A phenylalanine sits on a loop at one end of this binding site, on a surface otherwise rich in arginine and lysine. The target is a bacterial DUF6883 domain-containing protein, and the binder is an 83-residue minibinder whose second helix supplies most of the contacts. Every structure and outcome here is computed, and none has been measured.

Target sequence: MRLPHGDQAIVEMVKLQEYCLSPTHPRGRHKARVFAAVLGITADNAEILRDALLRAALAGDAILTSQDAFGQRYVIDFQMQGPRGTAIVRSAWIVRTGEHIPRLTSCYVR

Starting binder: SEEAIIARRIRELRPIIARAKANVEEKIEEMRAAGGPERNTILDLFLNLDQIEDDVKHFLGPHGAELLRQLDRLFRAVDRAAN

Folding the sequences together gives this model.
Amino acid sequence: MRLPHGDQAIVEMVKLQEYCLSPTHPRGRHKARVFAAVLGITADNAEILRDALLRAALAGDAILTSQDAFGQRYVIDFQMQGPRGTAIVRSAWIVRTGEHIPRLTSCYVR
Amino acid sequence: SEEAIIARRIRELRPIIARAKANVEEKIEEMRAAGGPERNTILDLFLNLDQIEDDVKHFLGPHGAELLRQLDRLFRAVDRAAN
């Protein structure tokens, strides 16, 4: 299915630069290491990942993974190319109860 | 009231965290039985916990400290399994 209102999806650069792509974040370093090694994406060129995530939110195949009092959660797997190669990225999204706009919660290279 | 809203949100988040704990324990045991960590399983566990942490922070703010401590224990368990 398509992510609801995917053309209005929000991807915060801080989430990418300070978590998913941060080699010093105690939990994010597990993601950052693989983004750098496989795709060549780091905090310094995070816009490449942000743009790919926004394209995935618009046109990717979203799978509803859970729904509860806090909202609907989706996963989108998509292929992207970076400076070092190509990979499948798994991205997690939330549409919070009372809102309509999906927001990225996390992502990693599969 | 604000207090009632927060109490309801905590009541609703507790079973979500309990299910996450059970899933983490199950997946860690499956990886041990299979001979060691599997990268995608580890990263999916982190992704699920990331989503729950986002909910706790967004919906509870400062009232989520206890639940964030429970989540931190789960994050640490996954990190240990990854090494």

That phenylalanine is target F70. Each mutant makes one substitution in the binder and is compared with the baseline, the best design up to that point.

## Mutant 1: N40Y

What does N40Y do on helix 2?

Result: Predicted binding is about the same, and the starting design remains the baseline. Binder N40 only grazes target Y108 and R110. Tyrosine rests against R110, and binder L43 picks up target K31, but the added contact brings no clear benefit.

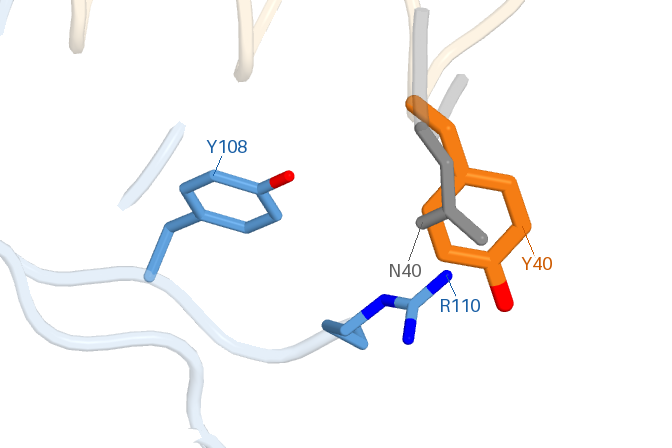
N40Y beside target Y108 and R110, with the old side chain in gray, the new one in orange and target residues in blue. Only one of the repeated predictions is pictured each time, with dashes for its possible hydrogen bonds; only those that persist from model to model count as bonds in the text.

## Mutant 2: E53D

Does shortening a helix 2 acid with E53D matter?

Result: It is predicted to improve binding, and D53 enters the baseline. Either acid forms a salt bridge with target R27, but now binder D72 also pairs with R27, and binder L47 reaches target S106. The shorter side chain may let two acids share the arginine.

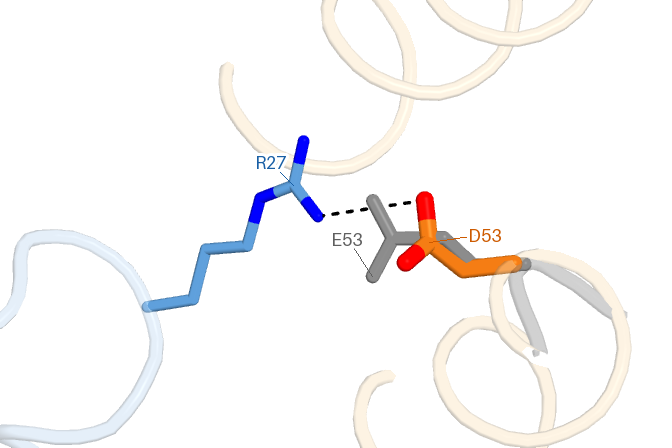
E53D beside target R27.

## Mutant 3: F75R

How does F75R, on helix 3, fare?

Result: Predicted binding is far weaker, so F75 stays. Its ring lies against target R27. Arginine still touches R27 but sets one positive charge beside another, and the likely repulsion fits the loss of binder D53's salt bridge there. Binder R39 and Q51 also lose hydrogen bonds.

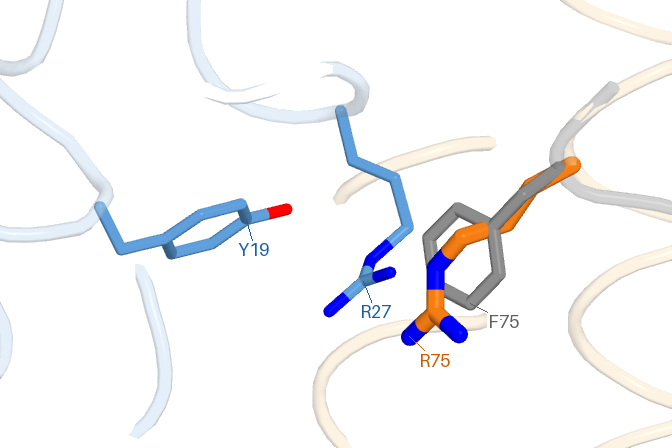
F75R with target Y19 and R27.

## Mutant 4: L43I

What happens when L43I moves a side-chain branch on helix 2?

Result: The mutant scores level with the baseline, which keeps L43. Leucine contacts target H30 and Y108, while isoleucine contacts Y108 and R110. Binder R39 and D44 each give up a hydrogen bond, yet either hydrophobic shape seems acceptable.

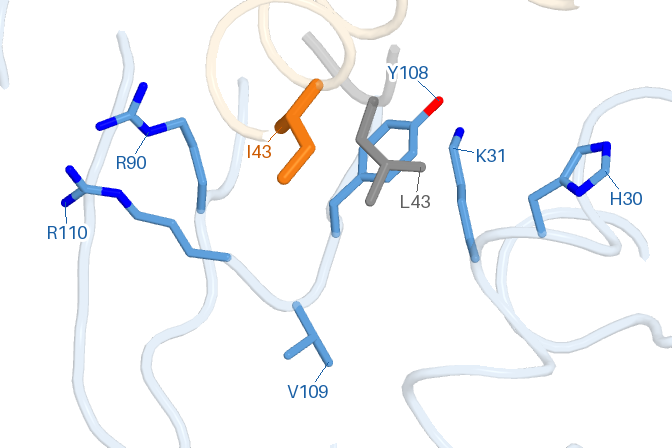
L43I among target residues including H30, Y108 and R110.

## Mutant 5: D72Q

What follows when D72Q turns a helix 3 acid into an amide?

Result: The predicted loss is large, and D72 is retained. Aspartate forms a salt bridge with target R27, whereas glutamine finds no lasting partner, suggesting that the charge matters. Binder R39 and L47 also lose contacts with target R110 and S106, respectively.

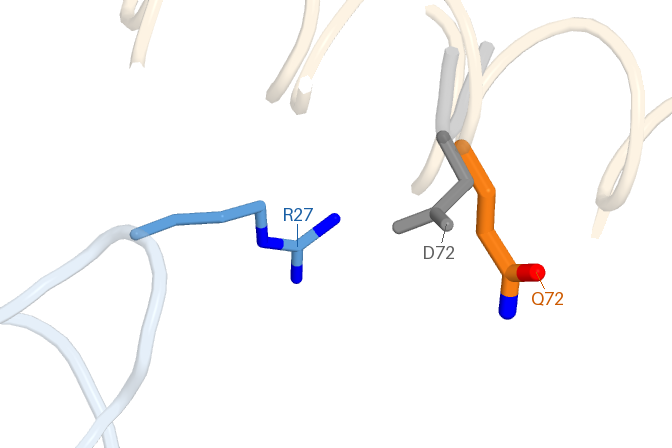
D72Q beside target R27.

## Mutant 6: H58D

How does H58D, late in helix 2, affect the complex?

Result: It is predicted to destabilize the complex and is set aside. Binder H58 lies against target R96 and hydrogen-bonds to it. Aspartate makes a salt bridge with R96, but binder D54 loses its own, and binder Q51 loses contacts too. The new ion pair appears to displace an existing one.

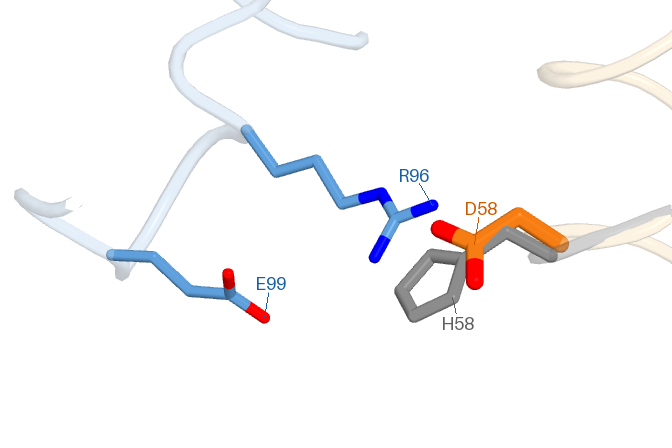
H58D with target R96 and E99.

## Mutant 7: F75Q

What does the neutral, polar substitution F75Q do on helix 3?

Result: It scores far below the baseline and is dropped. The mutant cannot be placed reliably on the target, so its contacts are unknown. Since glutamine and arginine both fare badly, the flat ring against target R27 probably matters in itself.

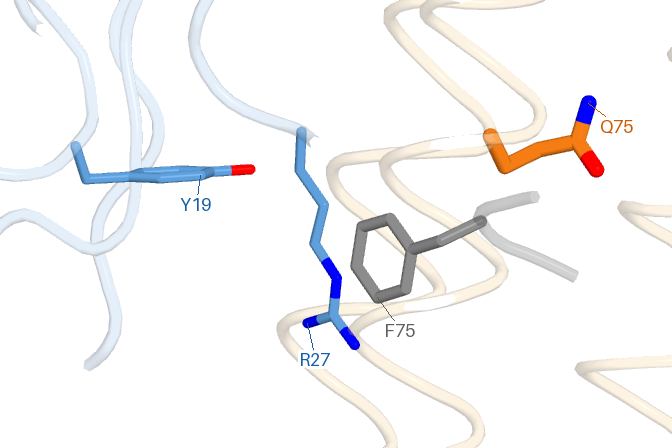
F75Q laid onto the baseline's pose, with target Y19 and R27.

## Mutant 8: L13W

What comes of enlarging a helix 1 side chain with L13W?

Result: Predicted binding is weaker, and L13 stays. Both residues touch target F70, but target R96 switches its salt bridge from binder D54 to D55. The bulkier ring may nudge the neighboring helix.

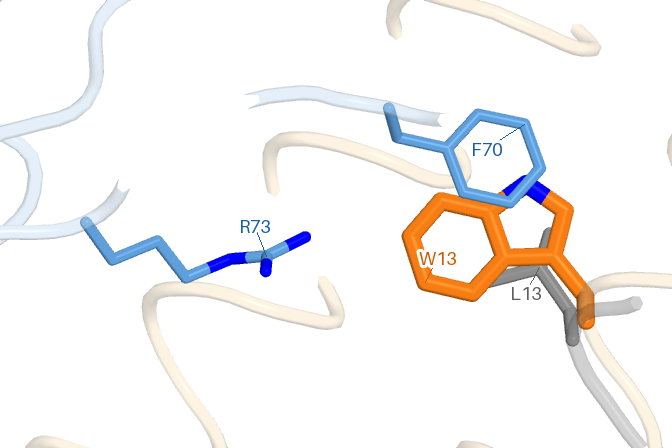
L13W with target F70 and R73.

## Mutant 9: F59D

How does F59D, an acid for a ring on helix 2, compare?

Result: It is predicted to impair binding severely and is not kept. Binder F59 spans target F70 and R96, while aspartate touches only F70 and gains no salt bridge. Binder R9 loses F70 as well, suggesting that the ring helps organize the packing around that loop.

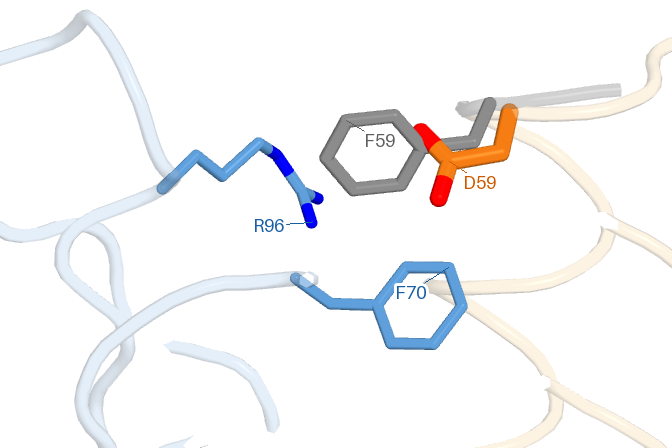
F59D with target F70 and R96.

## Mutant 10: N40W

What does N40W bring to helix 2?

Result: It brings a large predicted loss, leaving N40 in place. In this baseline the asparagine rests on target R110. Tryptophan merely brushes target Y108, and binder Q51 loses its hydrogen bond to target T105. As tyrosine is tolerated, the larger double ring may be the difficulty.

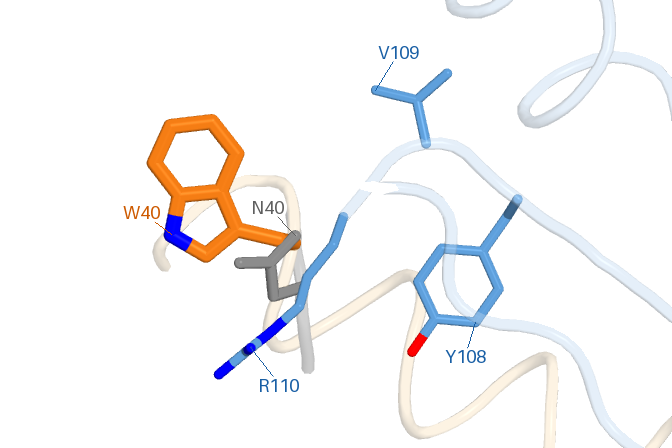
N40W with target Y108, V109 and R110.

## Mutant 11: Q51E

What is the effect of Q51E, midway along helix 2?

Result: Predicted binding is stronger, and E51 joins D53 in the baseline. Glutamine touches target R73, A92 and T105, hydrogen-bonding to the last. Glutamate leaves T105, keeps the other two and adds a backbone hydrogen bond with R73, while binder L43 and D55 pick up target K31 and F70. Negative charge probably suits this basic patch, although E51 shows no salt bridge.

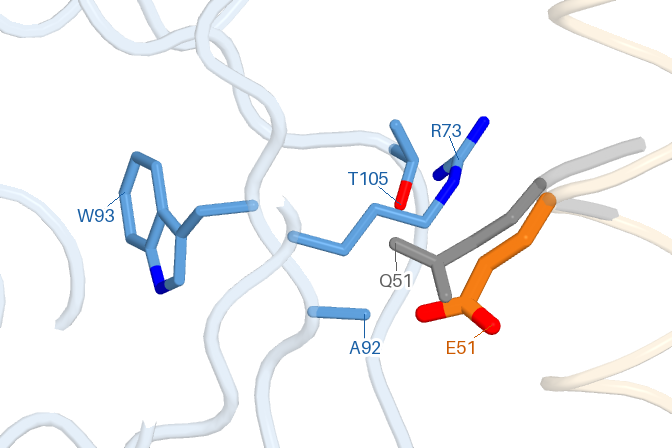
Q51E with target R73, A92, W93 and T105.

## Mutant 12: H58Y

How does exchanging rings with H58Y on helix 2 turn out?

Result: The mutant scores below the baseline, so H58 remains. Tyrosine still lies against target R96, but its hydrogen bond goes to target E99 instead. Binder E51 loses its backbone bond with target R73, and binder R39 and L43 lose some packing, which may outweigh the new contacts.

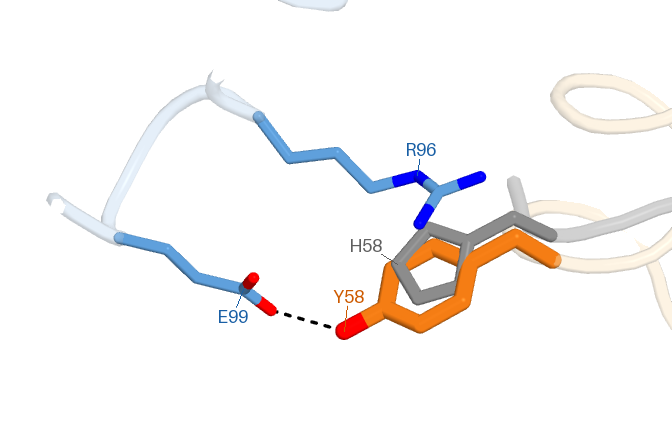
H58Y with target R96 and E99.

## Mutant 13: E51L

What if E51L puts a hydrophobic residue in the middle of helix 2?

Result: The substitution is predicted to impair binding, and E51 is kept. Leucine covers target R73 and A92 as glutamate does and adds T105, but lacks the charge and the backbone hydrogen bond. Binder D55 also leaves target F70. Packing alone seems a poor substitute for an acid here.

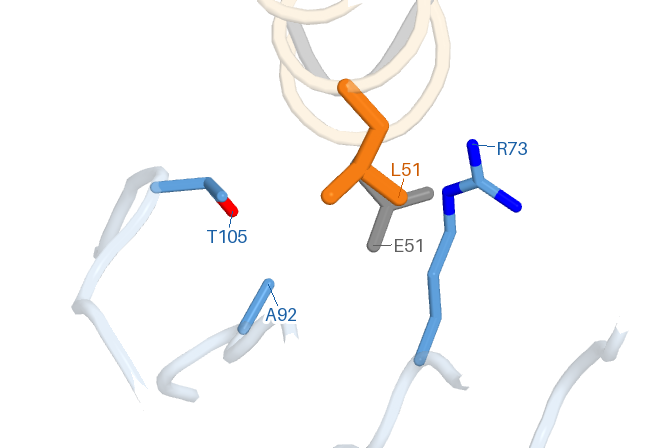
E51L with target R73, A92 and T105.

## Mutant 14: L47W

How does the complex respond to L47W on helix 2?

Result: Predicted binding is much weaker, and L47 stays. Leucine nestles among target R90, A92, S106 and Y108. Tryptophan trades S106 for target V75 and S91, while binder N40, D44 and E51 each lose a contact. Its bulk may lever the helix out of position.

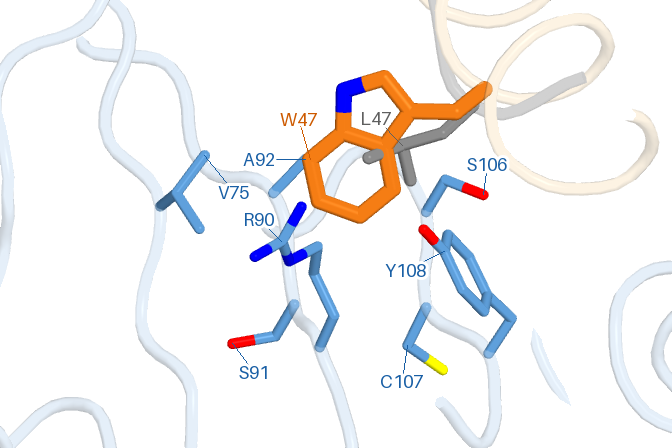
L47W among target residues including V75, R90, A92 and Y108.

## Mutant 15: N40W

What does N40W do now that the baseline carries E51?

Result: It again scores far below the baseline and is discarded. Binder N40 contacts target R110, but the mutant yields no trustworthy arrangement of the complex, so contacts cannot explain the loss.

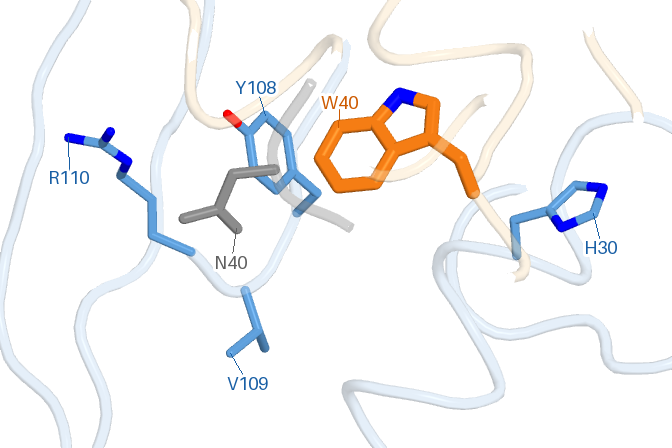
N40W laid onto the baseline's pose, with target H30, Y108, V109 and R110.

## Mutant 16: R9Y

Does an aromatic ring from R9Y on helix 1 make a difference?

Result: Predicted binding is essentially unchanged, and the baseline keeps R9. Arginine and tyrosine both lean on target F70, so a long chain and a ring may offer similarly useful surface.

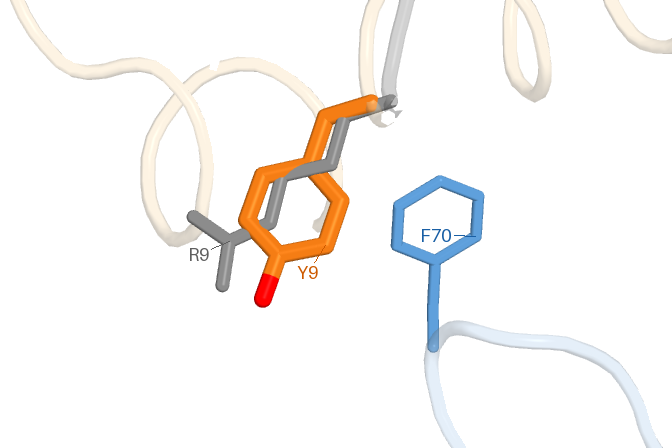
R9Y beside target F70.

## Mutant 17: D54T

What happens when D54T removes a charge from helix 2?

Result: It is predicted to destabilize the complex, so D54 stays. Aspartate forms a salt bridge with target R96, whereas threonine only skims target K15, R96 and T105. The missing ion pair is the likely cause, though binder E51 and D55 also lose contacts.

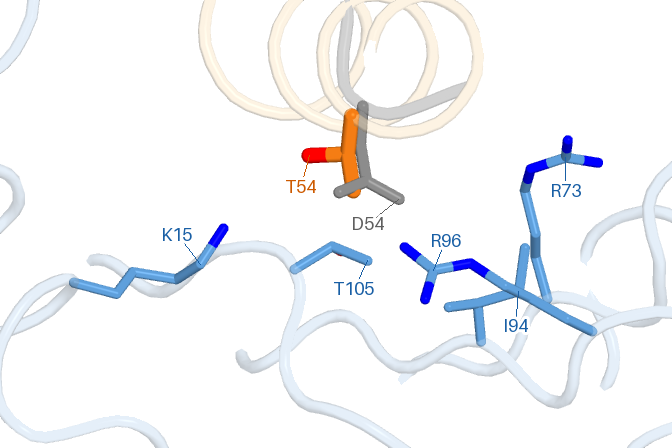
D54T among target residues including K15, R96 and T105.

## Mutant 18: D55T

What happens when D55T removes the neighboring charge?

Result: This is a predicted gain, and T55 enters the baseline. Aspartate pairs with target R73 but also sits near the acidic target D68. Threonine keeps the contact with target F70 and hydrogen-bonds to R73, probably relieving the repulsion. Binder D54 gains target T105, while E51's backbone bond with R73 disappears and so seems dispensable.

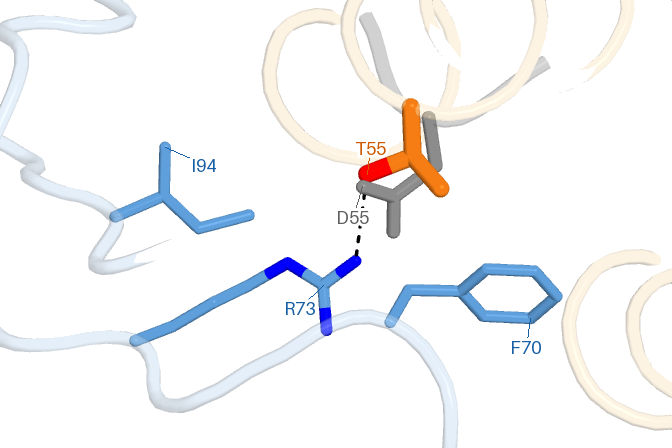
D55T with target F70, R73 and I94.

## Mutant 19: H58Y

How does H58Y fare with binder T55 present?

Result: It scores about even with the baseline and is not adopted. Tyrosine again lies on target R96 and moves the hydrogen bond to target E99, this time with no losses elsewhere. The cost of a substitution apparently depends on its neighbors.

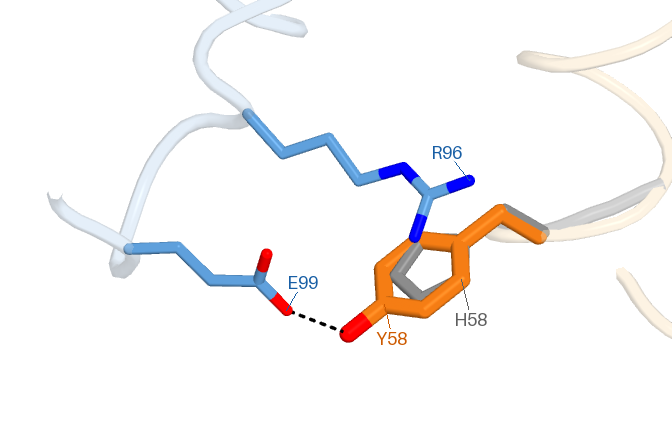
H58Y beside target R96 and E99.

## What this target wants

The best design combines Q51E, E53D and D55T. It scores far above the start, and its interface is predicted with confidence.

Final binder: SEEAIIARRIRELRPIIARAKANVEEKIEEMRAAGGPERNTILDLFLNLDEIDDTVKHFLGPHGAELLRQLDRLFRAVDRAAN

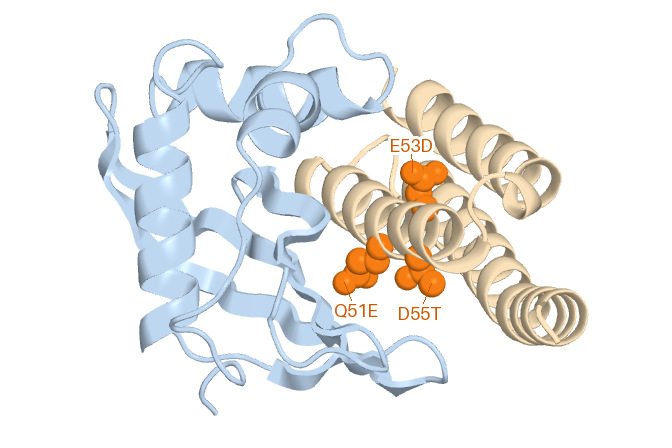
The final complex, with the target in pale blue, the binder in pale orange and the side chains that differ from the start as orange spheres.

The predictions favor acids placed against the target's basic residues: binder D53 and D72 at target R27, binder D54 at target K15 and R96, and binder E51 near target R73. Binder D44, D50 and D79 form further salt bridges with target R90, K31 and R29, though no mutant tests them. Position 55, close to target D68, does better with neutral threonine than with aspartate.

For packing, the predictions favor binder F75 against target R27, binder F59 across target F70 and R96, and leucines at binder positions 13 and 47. Histidine suits position 58, with tyrosine matching it only alongside T55. There is some latitude at binder positions 9 and 40, which accept tyrosine, and at 43, which accepts isoleucine.

The predictions disfavor tryptophan at binder positions 13, 40 and 47, polar or charged replacements for F59 and F75, removal of the acids at 51, 54 and 72, and an extra acid at 58, where it may compete with D54 for target R96.